The target is a transposase-like protein from Actinomycetes, or possibly one domain of it. Its site spans several helices, a short connecting loop and an extended acidic loop.

Target sequence: MSERRRKFSPEFRDEAVKMVIEGNRPAAQVARELGINSGTLGNWVAQYRRAHPVDEEPLSVSDRARLRELERENQELKMRNEFLGKAAAFFAQEYR

Starting antibody Fv: VH: QITLKESGPTLVKPTQTLTLTCTVSGFSLTSLNVHWIRQPPGKALEWLGVIDYNGTTYYNAAFMSRLTITKDNSKNQVVLTMNNMDPVDTATYYCARNRRQYHMFAYWGQGTLVTVSS VL: DIQMTQSPSSLSASVGDRVTITCKASQDVFAELAWYQQKPGKAPKLLIYDATTRKTGVPDRFSGSGYGTDFTFTISSLQPEDIATYFCQQGNDESRTFGQGTKLEIK

Predicted structure:
């Protein structure tokens, strides 16, 4: 039996962080439920907060302009993603 | 503009069930979570529980046997139900929303004092 | 449950004084600590979150410091409108415990 260091997939890390951030579940609770180190999860959450800062106060004029630009880009990316998904389904159907 | 407002009875007799309604505006219950917190007169705040955007609930262990939180997303209402009230449950009850991404409460209702006495 | 112990329980100071309040957690809460101001008859107002981050609109005379178990809240120059009770709160575990409060008075 080989001992393997668990390497956390991006998907696992993302889901763990979402449980803390979106579900408003304390990090110690989520870490215990997932069987991972509380400091590790805390670090992932801290990294997410730094990468995705939110300000719940009214945005400045420049921040509003940036927000509108990002929203437009997000919409374009969503349309591209939908197109790629339909294309992938089409090509998958053509295989025997 | 984010607001929360508690409504319901201000006087409850011992053993009765308390039902409080929190009406929210300025955010969607399908996106964000709402908490209930109480403060007995002259004492520390006590976190009671939360209902998340999916409708999943988590309760403070000290109250979970008596406590139910529900919501109606279309009515912007979150409902606290607490069974078997006792005079020690006399407190101001708040609904609150956490600061996004954090476990701290940035938005509070005005609170409603609930007195439990015969 | 993680217990939050505040010190002192009450405090009297003059306008312009530096005021310091401490909060000690019974277990490591990392940076998951907030400070609130509560005036009589009103809901708590969040001042500091994540141990050191001032909420937008909070005057810069209010500050927080610390990590782990020992936290400090400071008012650098006390103003008359700062009369209130101040609470810490941890968000690290499911108990989400509040400190008992420090009543601040102006002398």
């Amino acid at each position: 039996m080989s001992e393997r260091r668990r390497k956390f997939s991006p998907e696992f890390r993302d889901e763990a962080v979402k449980m803390v951030i979106e579900g408003n579940r304390p990090a110690a609770q989520v870490a215990r439920e997932l069987g991972i180190n509380s400091g590790t999860l805390g670090n992932w959450v801290a990294q997410y907060r730094r990468a995705h800062p939110v300000d719940e106060e009214p945005l400045s004029v420049s921040d509003r302009a940036r927000l509108r630009e990002l929203e437009r880009e997000n919409q374009e990316l969503k349309m591209r993603n939908e197109f790629l998904g339909k294309a992938a389904a089409f090509f998958a159907q053509e295989y025997r | 503009q984010i607001t929360l407002k508690e409504s319901g009875p201000t006087l409850v007799k011992p053993t009765q069930t308390l039902t409080l309604t929190c009406t929210v505006s300025g955010f969607s219950l399908t996106s964000l979570n709402v908490h209930w917190i109480r403060q007995p007169p002259g004492k520390a705040l006590e976190w009671l529980g939360v209902i998340d955007y999916n409708g999943t609930t988590y309760y403070n262990a000290a109250f979970m046997s008596r406590l139910t939180i529900t919501k109606d997303n279309s009515k912007n209402q979150v409902v606290l139900t607490m069974n078997n009230m006792d005079p020690v449950d006399t407190a101001t009850y708040y609904c609150a929303r956490n600061r996004r991404q954090y476990h701290m409460f940035a938005y509070w209702g005005q609170g409603t004092l609930v007195t439990v006495s015969s | 449950d993680i217990q939050m112990t505040q010190s002192p329980s009450s405090l009297s100071a003059s306008v312009g004084d530096r005021v310091t309040i401490t909060c000690k957690a019974s277990q490591d809460v990392f940076a998951e600590l907030a400070w609130y101001q509560q005036k009589p008859g009103k809901a708590p107002k969040l001042l500091i979150y994540d141990a050191t981050t001032r909420k937008t609109g909070v005057p810069d005379r209010f500050s927080g410091s610390g990590y782990g178990t020992d936290f400090t809240f400071t008012i650098s120059s006390l103003q008359p409108e700062d009369i209130a009770t101040y609470f810490c709160q941890q968000g690290n575990d499911e108990s989400r415990t509040f400190g008992q409060g420090t009543k601040l008075e102006i002398k």

Numbering runs sequentially along each chain. H: and L: mark the binder's heavy and light chains, and target residues carry no prefix. All structures and outcomes are computed: a predicted interface score, rather than an experiment, settles each comparison with the parent sequence, the best design so far.

What does H:Y102→E + L:G91→Y + L:N92→M do in the two CDR3 loops? It ranks far worse. In the parent sequence, H:Y102 lies against R49, L:G91 grazes P26, and L:N92 shares a backbone hydrogen bond with A28. The variant cannot be placed reliably, so the cause is unclear.

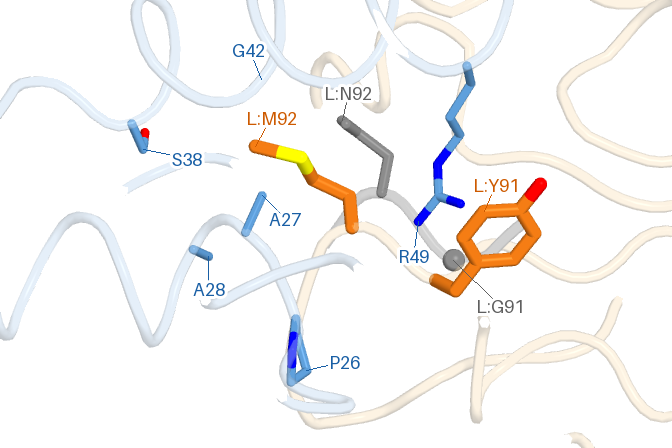
L:N92→M and L:G91→Y near P26, A28 and R49, with old side chains gray, new ones orange and target residues blue. In every panel, a dashed line is a polar contact in that particular model; only those that persist from model to model count as bonds in the text.

How does H:R99→K + H:Y102→P + H:Y107→F fare within CDR-H3? This step is predicted to be severely damaging. H:R99 originally forms a salt bridge with E56, which H:Y107 only brushes, and the H:Y102 backbone hydrogen-bonds to N24. Proline could disrupt that backbone, but no dependable structure emerges to show it.

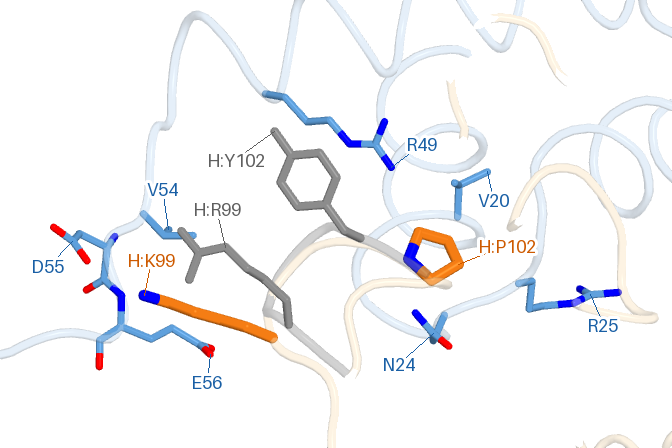
H:R99→K and H:Y102→P, overlaid on the earlier pose, near N24, R49 and E56.

What follows from H:Q101→G alone? It ranks worse. This CDR-H3 glutamine nestles among I21, R49 and V54 and hydrogen-bonds to the H52 backbone. With glycine the binding mode is uncertain, plausibly because packing is lost and the loop loosens.

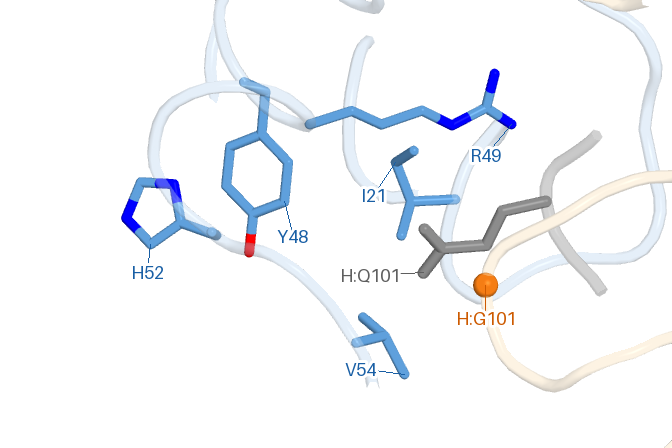
H:Q101→G near I21, R49, H52 and V54.

And H:N98→G + H:Q101→D + H:Y102→F, in the same loop? The combination is far inferior by the score. It replaces residues that rest against N24, I21 and R49, including the glutamine just tested. The new arrangement is too uncertain to apportion blame.

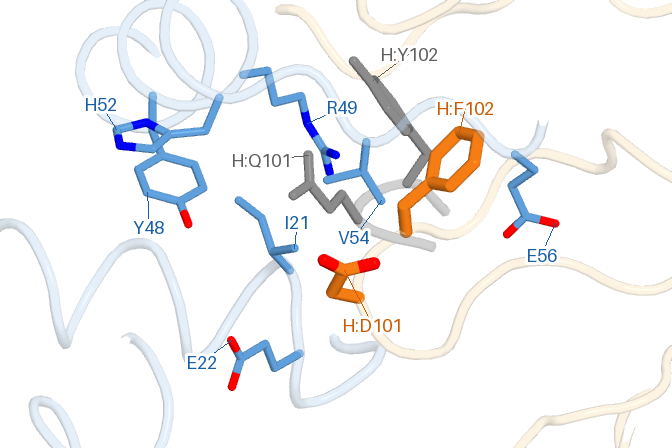
H:Q101→D and H:Y102→F near I21, R49 and V54.

What comes of H:Y53→F + H:R99→L + H:Q101→G? It is predicted to be harmful. In CDR-H2, H:F53 lacks the hydroxyl for the hydrogen bond to E22. H:L99 still touches E56 but cannot form a salt bridge, and H:G101 retains only a backbone bond to R49. Since glycine already ranks worse alone, the other changes need not be at fault.

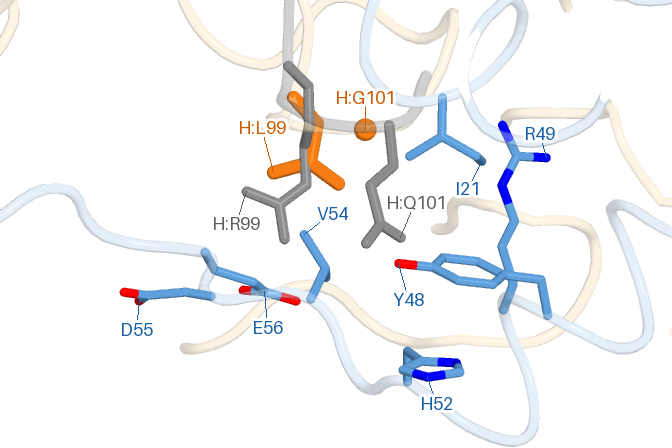
H:Q101→G and H:R99→L near I21, R49 and E56.

Where does H:D52→H + H:Y58→R + H:N98→H land, spanning CDR-H2 and CDR-H3? It ranks far worse. The original residues line the short loop at G23, R25 and N24, respectively. An arginine facing R25 might be repelled, though without a trustworthy pose that remains a guess.

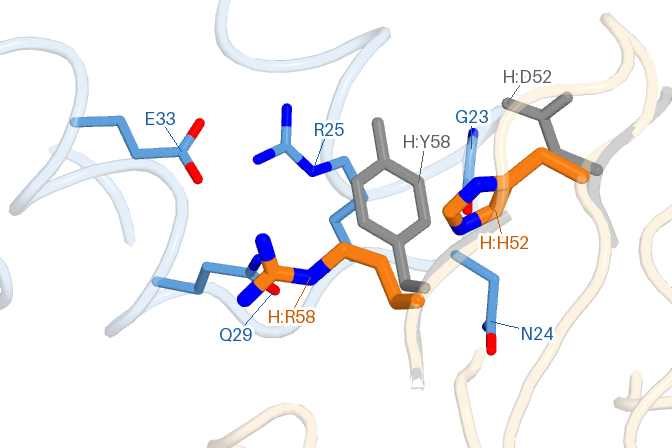
H:Y58→R and H:D52→H, overlaid on the earlier pose, near G23, N24 and R25.

What about H:Y107→I at the end of CDR-H3? It is predicted to be tolerated, ranking about level, and is not kept. Tyrosine skims E56, whereas isoleucine leans on E57. H:F27 gains contact with P58 while H:R97 and H:R99 lose their salt bridges to E56, so gains and losses may cancel.

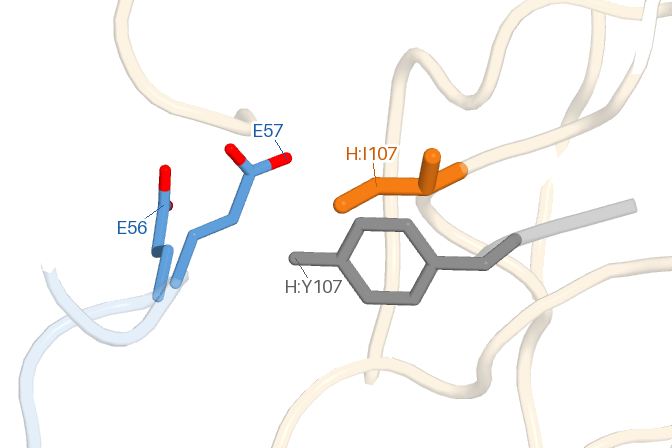
H:Y107→I beside E56 and E57.

How does H:R99→L + H:R100→H + L:N92→F compare? It ranks better and replaces the start as the parent sequence. L:F92 keeps the backbone bond to A28, adds one to A27, and settles against A27, A28 and S38, small residues that plausibly leave room for a ring. H:L99 gives up the E56 salt bridge, and H:H100 meets P58 instead of V54 and E56. The whole pose shifts, pairing H:R97 with E57, so no single change earns the credit.

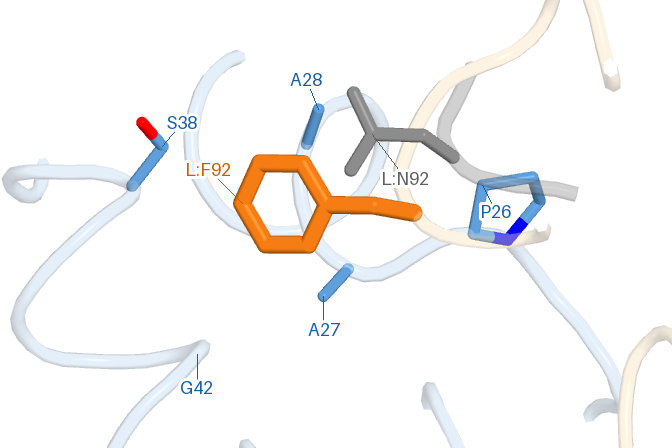
L:N92→F near A27, A28 and S38.

What is the effect of H:N33→L in CDR-H1? It is predicted to be advantageous and is carried forward. In the shifted pose the asparagine hydrogen-bonds to N24. Leucine packs there instead, and H:N98 also loses its bond to N24. Those polar contacts may have done little to repay the cost of shedding water.

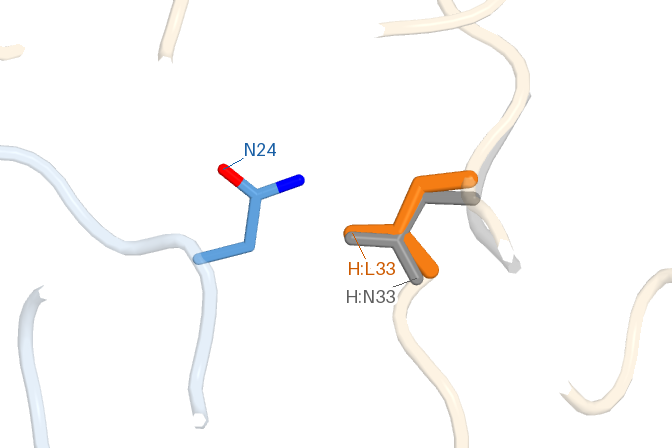
H:N33→L beside N24.

What happens with H:Y53→A + L:F92→M + L:R96→W? The set is predicted to be harmless but no better, so the parent sequence stands. H:A53 lets go of G23, while in CDR-L3 tryptophan meets P26 as arginine did. Methionine preserves the backbone bonds and most of the phenylalanine's packing, suggesting that an aromatic ring is not essential there.

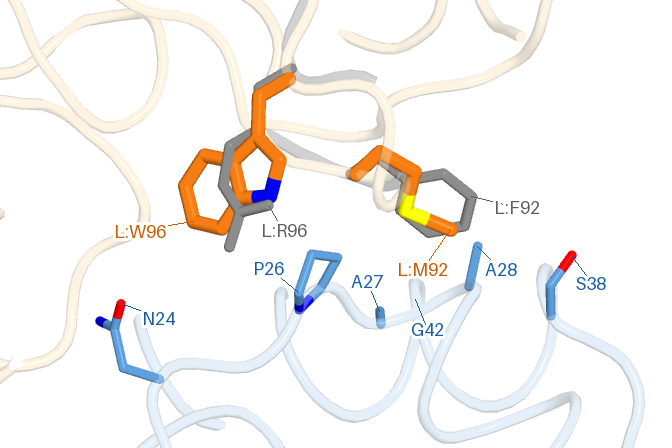
L:F92→M and L:R96→W near P26, A27, A28 and S38.

How does H:R97→D + H:Q101→W + L:D50→W turn out? It is predicted to destabilize the complex greatly. The tryptophans find contacts, H:W101 with I21 and V54 and L:W50 in CDR-L2 with R49. However, the H:Q101 backbone bond to R49 disappears, as does the H:R97 salt bridge to E57. Reversing a charge beside the acidic loop is a likely contributor.

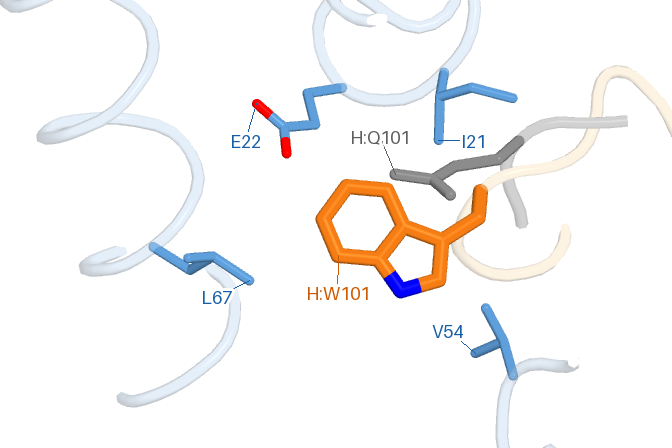
H:Q101→W near I21, E22 and V54.

What does H:H103→Y do by itself? It is inferior by the score. This CDR-H3 histidine sits against V20, N24, R25 and P26. Tyrosine keeps that packing and trades a hydrogen bond to N24 for one to the V20 backbone. Such similar contacts explain little, though the larger ring may fit less comfortably.

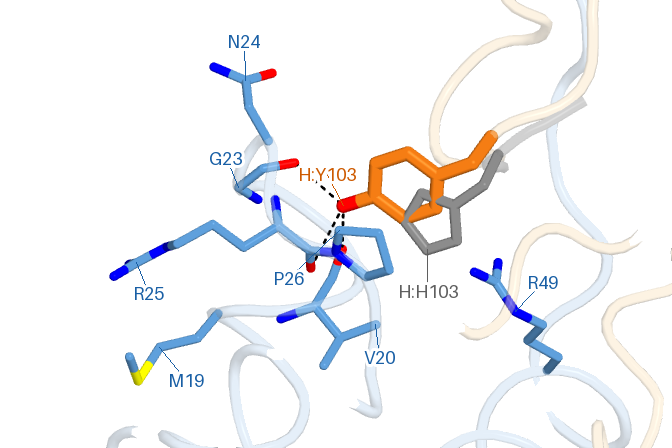
H:H103→Y near V20, N24, R25 and P26.

What if H:L33→N + H:H100→R + L:F92→N restores three starting residues? The design ranks far worse. H:N33 bonds to the E22 backbone and H:R100 returns to E56, but L:N92 loses the packing around A27 and S38, and the H:R97 bridge to E57 breaks. Only H:L99 still differs from the start, so it cannot alone account for the earlier gains.

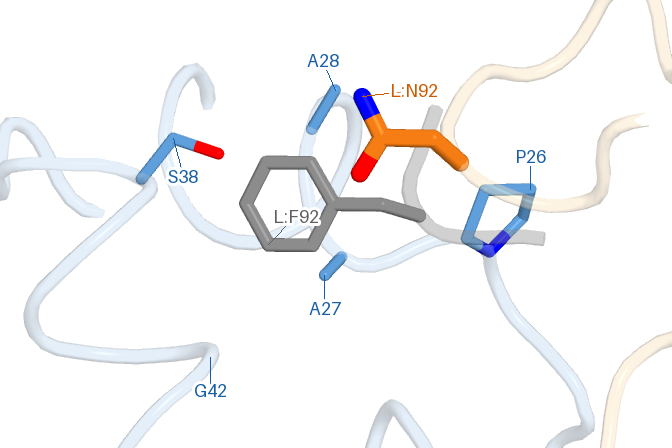
L:F92→N near A27, A28, S38 and G42.

How does H:H103→L + L:T53→R + L:S95→P fare? It is predicted to be helpful and becomes the parent sequence. Leucine covers N24, R25 and P26 without histidine's hydrogen bonds. In CDR-L2, L:R53 reaches the R49 backbone, where threonine had no lasting contact. L:P95, like the serine, stays off the target but may shape CDR-L3, where the R32 salt bridge passes from L:E94 to L:D93. These contributions cannot be separated.

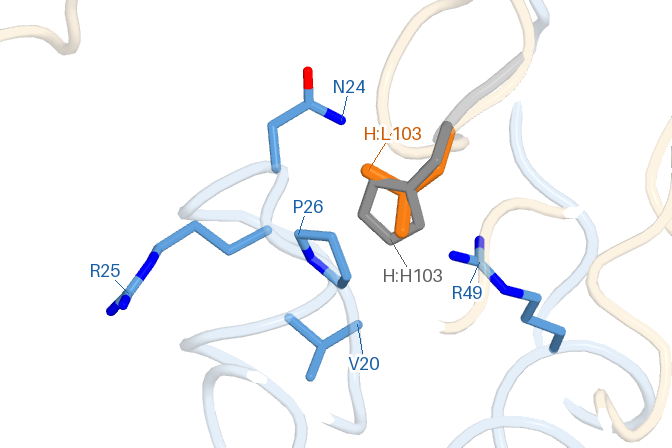
H:H103→L near N24, R25 and P26.

What results from H:L103→I + L:Y49→D + L:R53→W? This step is predicted to be very damaging. Isoleucine, branching closer to the backbone, touches N24 and R49 but leaves R25 and P26. Framework residue L:Y49 loses its hydrogen bond and packing with E56, which aspartate may repel. L:W53 exchanges the R49 backbone bond for contact with V54. Any of these could contribute.

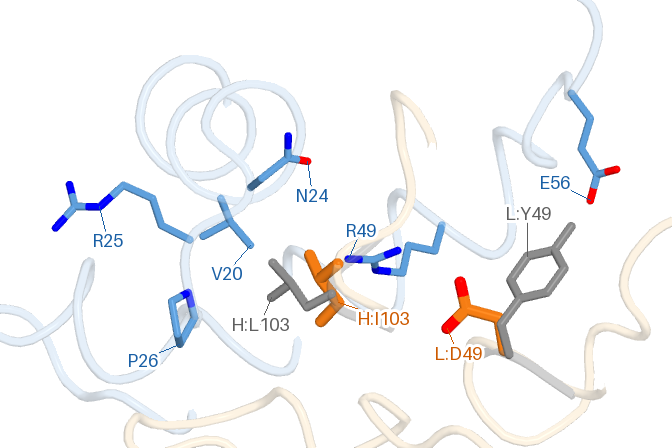
H:L103→I and L:Y49→D near N24, P26, R49 and E56.

Where does H:L33→N + H:Q101→G + H:L103→Y rank? It is far inferior to the parent sequence. H:N33 and H:G101 gain hydrogen bonds to N24, and H:Y103 still covers the short loop, but the glutamine's packing on I21 and the H:Y102 bond to N24 vanish. Each incoming residue was also the poorer option in an earlier single-change comparison.

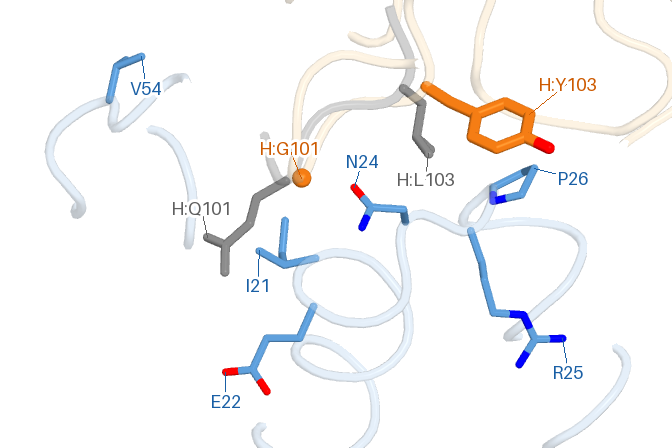
H:L103→Y and H:Q101→G near I21, N24, R25 and P26.

What does L:E94→S do in CDR-L3? It is predicted to be neutral and is not adopted. Glutamate rests on P26 and hydrogen-bonds to Q29, while serine scarcely reaches either, so these contacts appear dispensable.

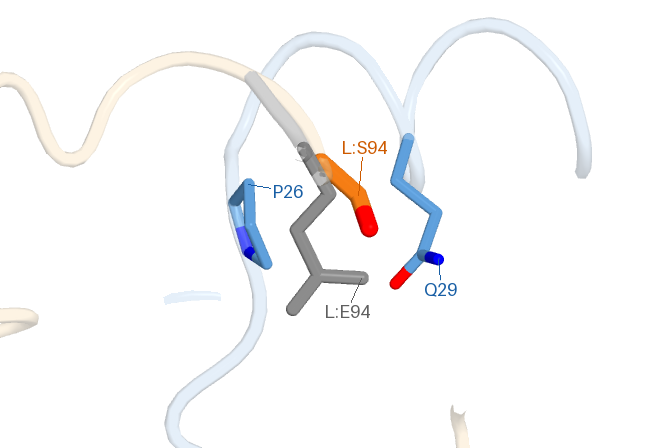
L:E94→S beside P26 and Q29.

The best design overall carries H:N33→L + H:R99→L + H:R100→H + H:H103→L + L:T53→R + L:N92→F + L:S95→P. It ranks far better than the start, and its interface is predicted with confidence.

Final sequence: VH: QITLKESGPTLVKPTQTLTLTCTVSGFSLTSLLVHWIRQPPGKALEWLGVIDYNGTTYYNAAFMSRLTITKDNSKNQVVLTMNNMDPVDTATYYCARNLHQYLMFAYWGQGTLVTVSS VL: DIQMTQSPSSLSASVGDRVTITCKASQDVFAELAWYQQKPGKAPKLLIYDATRRKTGVPDRFSGSGYGTDFTFTISSLQPEDIATYFCQQGFDEPRTFGQGTKLEIK

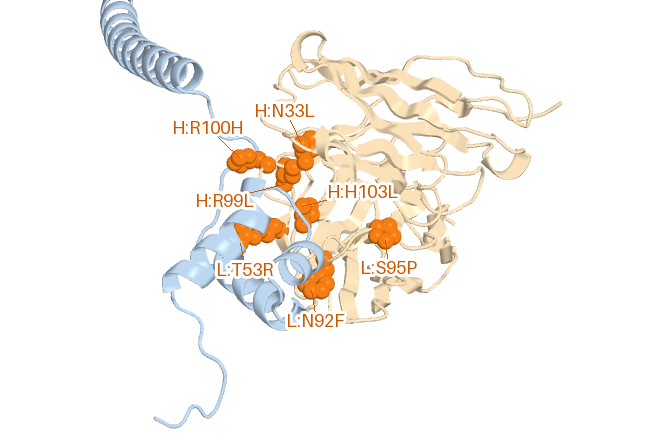
The whole final complex, with the target pale blue, the binder pale orange and side chains that differ from the start as orange spheres.

Against this target, the predictions favor moderate-sized nonpolar side chains around the N24 to P26 loop: leucine at H:33, supported by a single change, and at H:103, supported as part of a group. They also favor a large hydrophobic residue at L:92, phenylalanine or perhaps methionine, against A27 and S38. Glutamine at H:101 suits I21, while H:Y102, L:E32 and L:R53 surround R49. Along the acidic loop, the preferred design offers H:R97 to E57, L:Y49 and H:L99 to E56, and H:H100 to P58.

The predictions leave more freedom at H:53, H:107, L:94 and L:96. They argue directly against glycine at H:101 and tyrosine at H:103 and, from combined changes only, against replacing H:Y102 or putting acidic residues at H:97 and L:49, facing the target's own glutamates.